# Reading a valine-centred site on a DUF167 domain: swaps in a two-helix minibinder interface

The residue to watch at this site is a valine on one of the target's strands, because both interface helices of the starting binder reach it. Nonpolar neighbours extend the patch around it, and several aspartates ring it, so a binder here has to cover grease and answer negative charge at once.

The target is a DUF167-domain-containing protein from the fungus *Exidia glandulosa*, and the binder is an 88-residue minibinder. All structures and binding outcomes below were computed with a model; nothing was measured at the bench.

Target sequence: MMRSRVAQAARKASAPSATATKLFVHVHPGSSRSALVLDSVVGDGDAGQLNVSARVTARAHDGEANDALRRLVAESLGVSRSRVSILRGEKSRDKIVAVDGMSHDDVVTVLSDT

Starting binder sequence: SEEETREAKRQIREFARPFLEHMREKVRKEKDEGKKKELKRRLREGERLVLIVLRLKAKKLGLSEEDARRAIEEFKRGVEELLKELSQ

Predicted complex (target, then binder):
Amino acid sequence: MMRSRVAQAARKASAPSATATKLFVHVHPGSSRSALVLDSVVGDGDAGQLNVSARVTARAHDGEANDALRRLVAESLGVSRSRVSILRGEKSRDKIVAVDGMSHDDVVTVLSDT
Amino acid sequence: SEEETREAKRQIREFARPFLEHMREKVRKEKDEGKKKELKRRLREGERLVLIVLRLKAKKLGLSEEDARRAIEEFKRGVEELLKELSQ
Repeated sequence: MMRSRVAQAARKASAPSATATKLFVHVHPGSSRSALVLDSVVGDGDAGQLNVSARVTARAHDGEANDALRRLVAESLGVSRSRVSILRGEKSRDKIVAVDGMSHDDVVTVLSDT
Repeated sequence: SEEETREAKRQIREFARPFLEHMREKVRKEKDEGKKKELKRRLREGERLVLIVLRLKAKKLGLSEEDARRAIEEFKRGVEELLKELSQ
């Protein structure tokens, strides 16, 4: 009972902003290793804009790089790939990636702890 | 060590710099009172996120609590200056 109320309250308190966080990603395909790095936070948009560099070993084909990016983000943040989607820039190295079920706080905490 | 402390302070400043520079440009250009209110909200939200990162960096880099506090206060002062500009 008490634990259920706490979990329910947490979901209600962080509903819209906690369900999706946007990453502004610059992709470096063909890198020697995979890495996801928080480069900066800027105060644009509804909340702080999270600027991220993604290094993927996949070559610079849209499909391969996009799949590698989604895997890298999911693995780095500890979420399933189904929670990671590319909202914009599928054919560009500059992409907007959405992560469902993580708040901005969660994302910056995880990326700063690695 | 002295070198480790200096490098940690540099990393904190370098992470904070893009946020402050970006927001400074937005504040400088904004003339509409309604948009200033929204910009203040964005500045506070971005500040909160940057502080999470800076505190984790300071801890991971082994800064003393005093050095961490001073580095974080330097960033907060930069934000407060921008907030004061928006309130004028």

The valine is target Val41. In the starting model, binder Phe15 on helix 1 covered it along with target Leu38, Asp39 and Ser40, while binder Leu49 and Val50 reached it from helix 2. Further along helix 2, Ile52 and Val53 met target Val108, and Leu56 met Thr109 and Ser112. Binder Arg42 paired with target Asp44, and Arg48 with Asp105. Binder Glu45 sat near Asp105, negative facing negative.

Each variant below was compared with the current lead, meaning the best design up to that point.

## V50I and K60R

Both swaps were on helix 2. Val50 rested against target Val41, and the side chain of Lys60 hydrogen-bonded to the backbone of Thr114. Predicted binding was sharply reduced, and the starting design stayed as the current lead. The model found no pose it trusted, so the new contacts are unknown. Both swaps conserved chemistry, and the old contacts don't explain so large a drop or show which swap caused it.

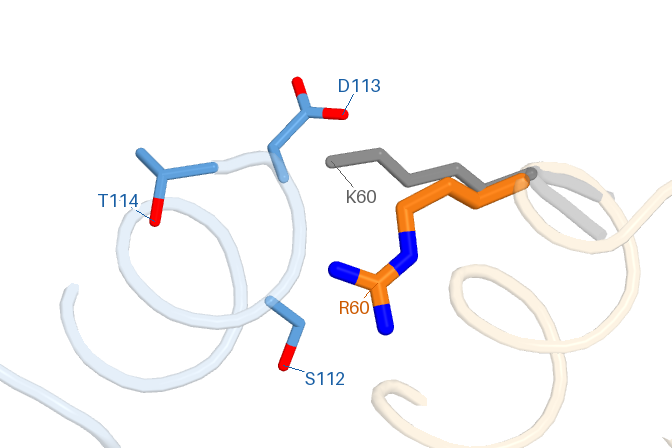
Close-up of K60R laid onto the earlier design's pose, with the old side chain in gray, the new one in orange, and target Ser112, Asp113 and Thr114 in blue. These views use one predicted model apiece and draw its polar contacts as dashes; the discussion ignores those that don't recur across predictions.

## G46I and L56Q

Binder Gly46, on helix 2, made only slight contact with target Val41 and Gly48. Leu56, farther along the helix, covered Thr109 and Ser112. This variant also fell far behind in predicted affinity, and the lead was kept. Again no reliable pose emerged. A likely reason is that polar glutamine was a poor stand-in for leucine, but bulky isoleucine arrived at Gly46 in the same variant, so the blame can't be assigned.

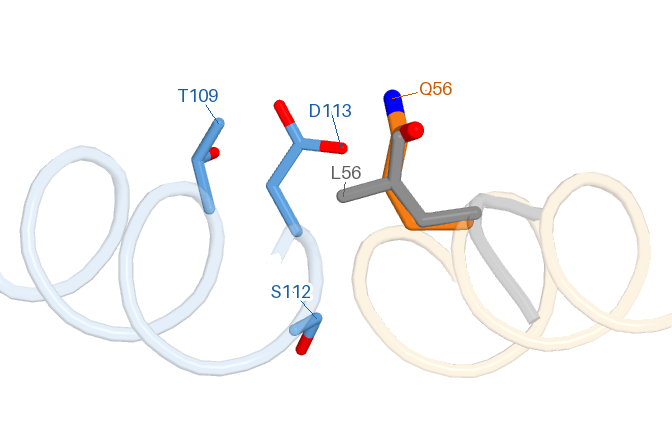
Close-up of L56Q laid onto the earlier design's pose, with target Thr109, Ser112 and Asp113.

## L49V

Leu49 sat mid-helix 2 against target Val41, Gly48, His104 and Asp105. With this single swap, predicted binding improved, and V49 was carried forward. Val49 held on to Val41 and His104, gave up Gly48 and Asp105, and picked up Ala47 and Val108. Elsewhere, binder Glu45 now touched Asp46, while Pro18, Val50 and Ile52 each lost a contact. Valine kept this spot nonpolar, but the contacts alone don't account for the gain.

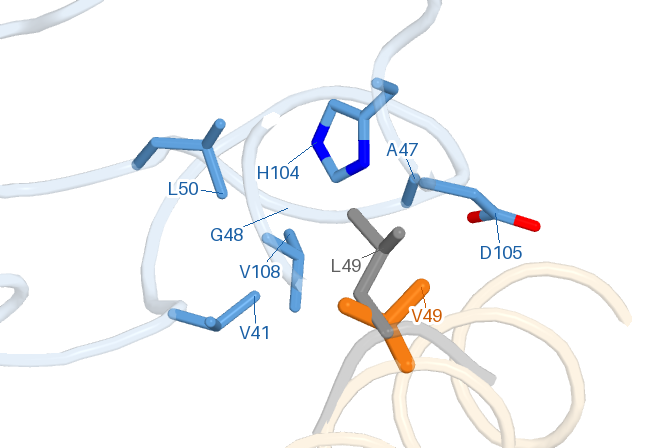
Close-up of L49V with target Val41, Ala47, Gly48, Leu50, His104, Asp105 and Val108.

## P18K

Pro18, on helix 1, only grazed target Val42 in the current lead. Predicted affinity fell steeply, and proline was retained. The binder had settled in a different pose, where Lys18 made a glancing contact with Thr109, on another part of the site. The contacts don't say why the pose shifted.

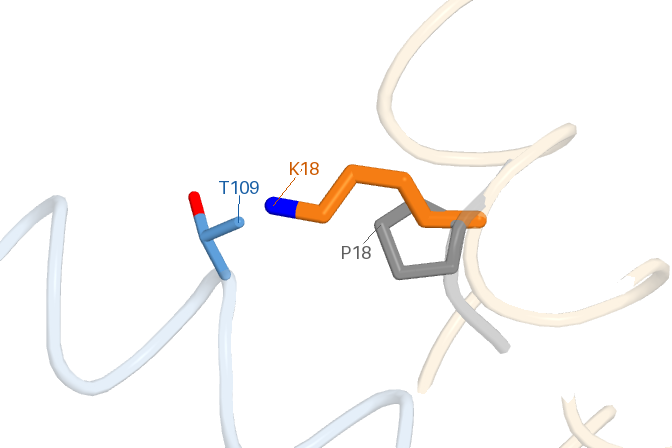
Close-up of P18K, with the old binder laid onto the new pose and target Thr109 shown.

## L56V

Here Leu56 was tested alone, starting from its contacts with target Thr109 and Ser112. Predicted binding was essentially unchanged, so the lead kept its leucine. Val56 touched Ser112 and Asp113 instead. Nearby, Ile52 gained Asp105 and Thr109, and the side chain of Lys60 hydrogen-bonded to the backbone of Asp113. Those additions may have made up for the smaller side chain, which was still nonpolar.

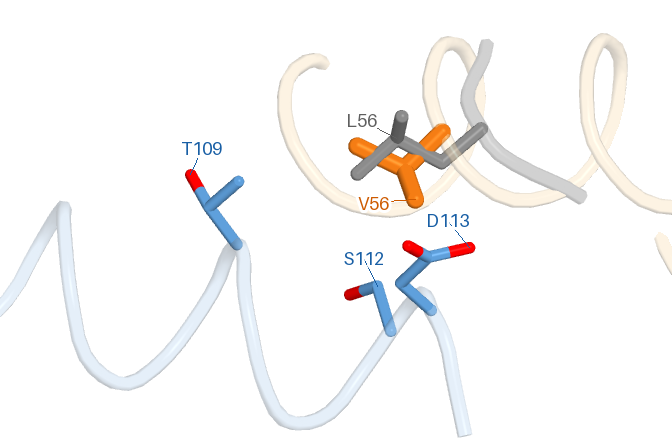
Close-up of L56V with target Thr109, Ser112 and Asp113.

## R42S and L56V

Arg42, early in helix 2, formed a salt bridge with target Asp44 and a side-chain hydrogen bond to the backbone of Gly43. Leu56 again covered Thr109 and Ser112. The model saw no real difference in binding from the lead, which stayed in place. Ser42 had only a light contact with target Gly45, and Val56 moved to Ser112 and Asp113. Binder His22 now hydrogen-bonded through its side chain to the Gly43 backbone, Val50 touched Val41, and Ile52 touched Asp105. These contacts may have offset the lost salt bridge.

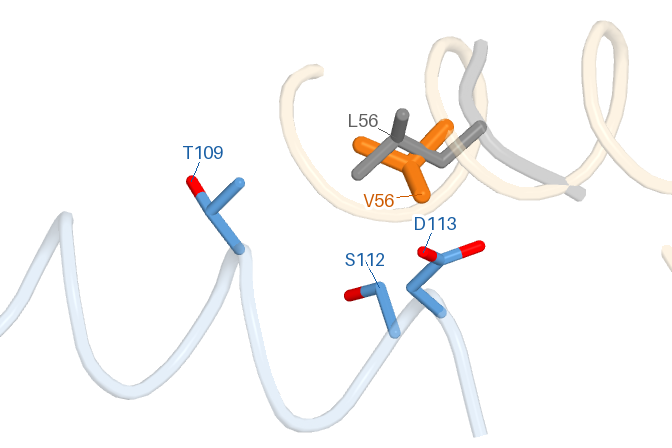
Close-up of L56V in the variant that also carries R42S, with target Thr109, Ser112 and Asp113.

## P18D and R42P

Pro18 still only skimmed target Val42, while Arg42 paired with Asp44 and hydrogen-bonded to the Gly43 backbone. Predicted binding collapsed, and neither swap was kept. The model offered no dependable placement for the new residues. Proline fits poorly inside a helix, so R42P may well have disturbed helix 2, though P18D was never separated from it.

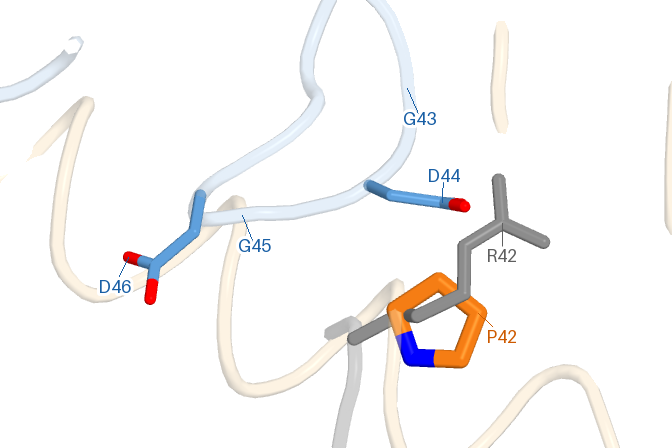
Close-up of R42P with target Gly43, Asp44, Gly45 and Asp46.

## P18K and L56V

This variant combined two swaps already seen singly. In the lead, Pro18 had its faint contact with target Val42, and Leu56 had Thr109 and Ser112. Predicted affinity rose, and both swaps joined the current lead. Lys18 now lay against Ser40, and Val56 against Ser112 and Asp113. Ile52 gained Asp105 and Lys60 gained Asp113, while binder Glu38 came near Asp46, an unfavourable like-charge pairing, and Glu45 lost its contact with that residue. Since P18K alone had fared badly and L56V alone had changed nothing, the gain appears to belong to the pair, for reasons the contacts don't settle.

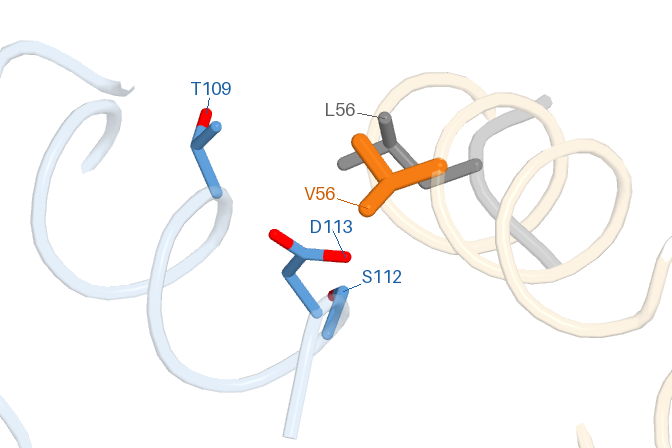
Close-up of L56V in the variant that also carries P18K, with target Thr109, Ser112 and Asp113.

## F15N and R42T

Phe15 on helix 1 covered target Leu38, Asp39, Ser40 and Val41. Arg42 packed against target Gly45, and its side chain hydrogen-bonded to the backbones of Gly43 and Gly45. Predicted binding was far weaker, so both original residues stayed. No trustworthy pose was produced. Small, polar asparagine probably couldn't replace the broad aromatic ring over this patch, although R42T came along with it.

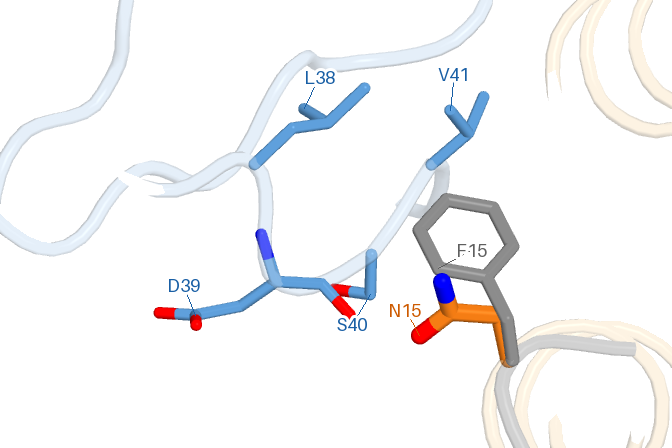
Close-up of F15N laid onto the earlier design's pose, with target Leu38, Asp39, Ser40 and Val41.

## R42S and E45G

Arg42 had the same contacts with target Gly43 and Gly45 as before, and binder Glu45 had no lasting contact with the target. Predicted binding was improved, and both swaps were carried forward. Ser42 packed on Gly43 and Asp44 and hydrogen-bonded through its side chain to the backbone of target Gly45. Binder Gly45 lightly touched target Gly45, Asp46 and Ala47. Binder Arg41 gained target Gly45 and Val49 gained Ala47, while Lys26 lost a salt bridge with Asp44 and Glu38 no longer crowded Asp46. Removing a negative charge beside the target's aspartates may have helped, but E45G was not isolated.

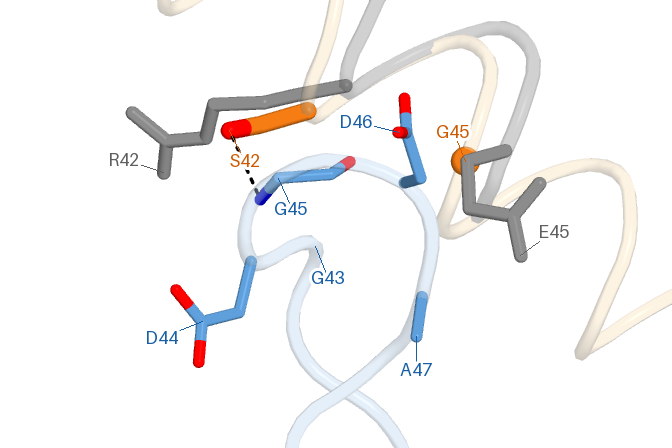
Close-up of R42S and E45G with target Gly43, Asp44, Gly45, Asp46 and Ala47.

## R48K and V49L

Arg48 formed a salt bridge with target Asp105, and Val49 covered Val41, Ala47, His104 and Val108. Predicted affinity held level, so the lead kept arginine and valine. Lys48 preserved the salt bridge. Leu49 kept Val41, Ala47 and His104, exchanging Val108 for Gly48 and Asp105. Among smaller shifts, Lys26 gained a side-chain hydrogen bond to the Gly43 backbone, and Arg41 lost target Gly45. The likely reason for the tie is that both swaps preserved the character of the side chain, one positive and one nonpolar.

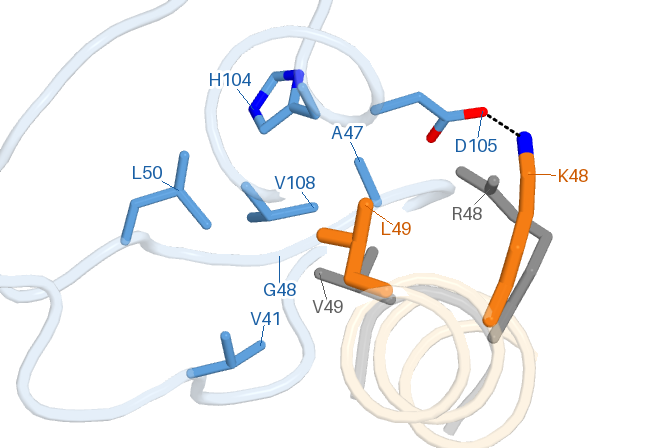
Close-up of V49L and R48K with target Val41, Ala47, Gly48, Leu50, His104, Asp105 and Val108.

## K60H

Lys60, late in helix 2, packed on target Asp113 and hydrogen-bonded through its side chain to that residue's backbone. Predicted binding was unchanged to any meaningful degree, and lysine remained. His60 hydrogen-bonded to Asp113 and packed on both Asp113 and Thr114, while binder Lys57 picked up Ser112. Histidine can also hydrogen-bond, which probably explains why little was lost.

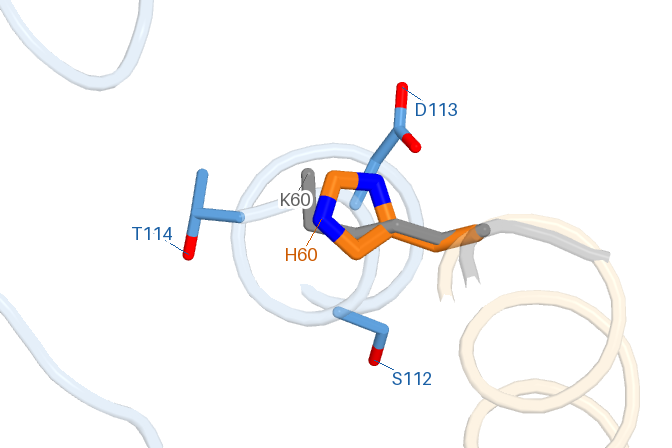
Close-up of K60H with target Ser112, Asp113 and Thr114.

## E25R and S42A

Glu25 on helix 1 had no lasting contact with the target. Ser42 packed on Gly43 and Asp44 and hydrogen-bonded to the backbone of target Gly45. The variant came out about even with the lead in predicted affinity and was not adopted. Arg25 made no steady contact either. Ala42 kept the packing but lost the hydrogen bond, and Arg41 lost its touch on target Gly45. That bond may therefore contribute little, unless E25R masked a cost.

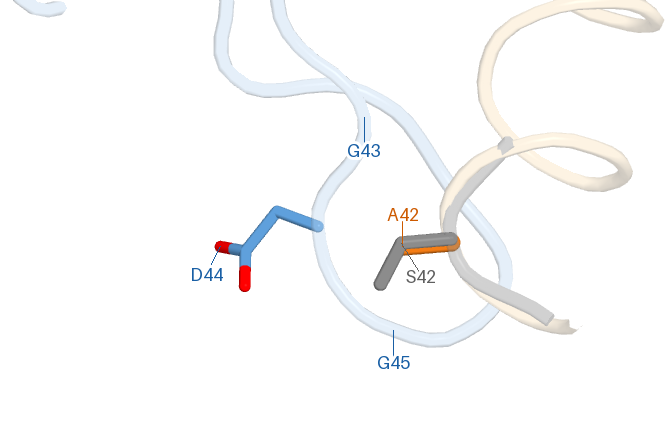
Close-up of S42A with target Gly43, Asp44 and Gly45.

## K26A

Lys26 on helix 1 made only faint contact with target Val42 and Gly43. Removing most of its side chain left predicted binding unchanged, and the lead kept its lysine. Ala26 had no steady contact with the target. So little was touched beforehand that there was probably little to lose.

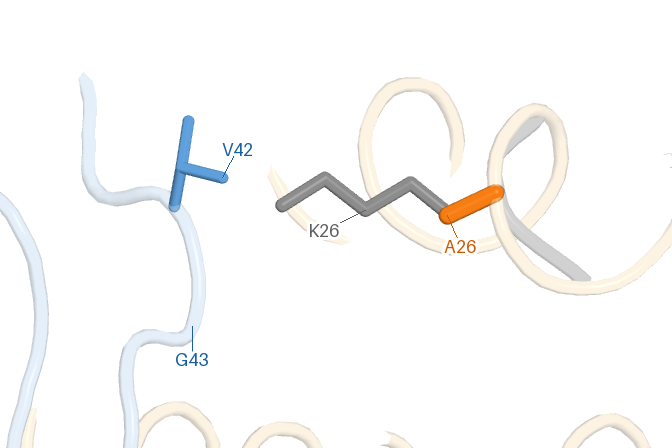
Close-up of K26A with target Val42 and Gly43.

## F15R and V49Y

Phe15 still covered target Leu38 through Val41, and Val49 lay on Val41, Ala47, His104 and Val108. Predicted binding was severely reduced, and both nonpolar residues were retained. The model reached no convincing pose. Putting a charged side chain where an aromatic ring had covered nonpolar residues is a plausible cause, but the much larger tyrosine at 49 could equally be responsible.

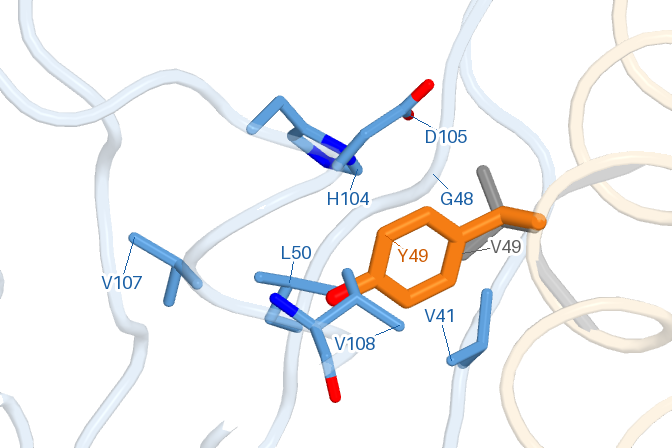
Close-up of V49Y laid onto the earlier design's pose, with target Val41, Gly48, Leu50, His104, Asp105, Val107 and Val108.

## K57E and K60Q

Lys57 barely met target Ser112, while Lys60 packed on Asp113 and hydrogen-bonded to its backbone. Predicted affinity dropped by a wide margin, and both lysines stayed. Once more, no believable pose came back. A new negative charge near Asp113 may have been repelled, though K60Q was changed at the same time.

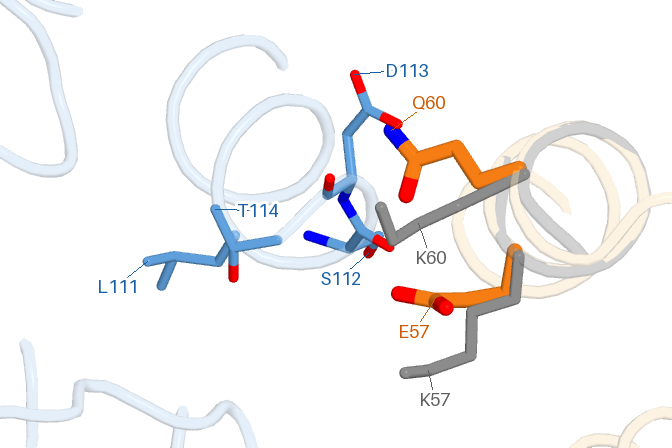
Close-up of K60Q and K57E laid onto the earlier design's pose, with target Leu111, Ser112, Asp113 and Thr114.

## The overall best

The best design was the one carrying P18K, R42S, E45G, L49V and L56V. Its predicted binding was far better than that of the starting design, with a confidently modelled interface.

Final binder sequence: SEEETREAKRQIREFARKFLEHMREKVRKEKDEGKKKELKRSLRGGERVVLIVLRVKAKKLGLSEEDARRAIEEFKRGVEELLKELSQ

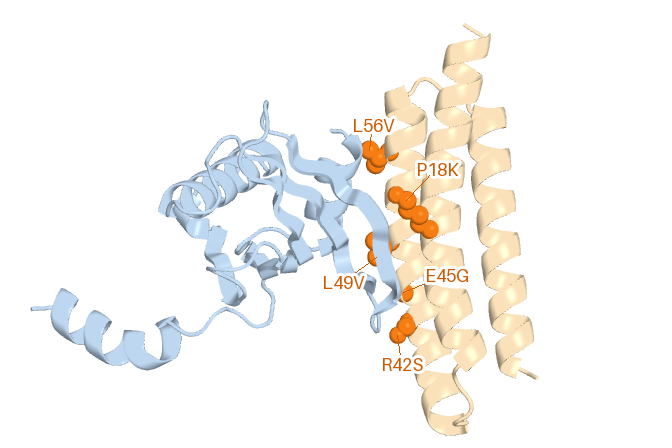
The whole final complex, with the target in pale blue, the binder in pale orange, and side chains that differ from the start as orange spheres.

## What this target wants from a binder

The predictions favor a nonpolar core built around target Val41. At binder position 15 they favor phenylalanine, spread over Leu38 to Val41; both polar or charged replacements did badly, though each came with a second swap. Position 49 suits a mid-sized nonpolar residue. Valine beat leucine once, but leucine later tied alongside R48K, so the preference is soft, and tyrosine is a risk. Position 56 accepts leucine or valine, while glutamine appeared only in a failed pair.

Around that core, a positive residue at 48 is favored to pair with Asp105, and arginine and lysine both managed it. Position 60 worked with lysine or histidine near Asp113; arginine and glutamine there failed only in company. Position 42, beside the Gly43 to Gly45 turn, tolerated serine and alanine, so a small residue is enough, but proline is best avoided.

Two lessons depend on context. Lysine at 18 helped only together with valine at 56, and glycine at 45 was tested only with serine at 42. As a working rule, avoid adding negative charge near the target's aspartates, and avoid polar replacements in the nonpolar core.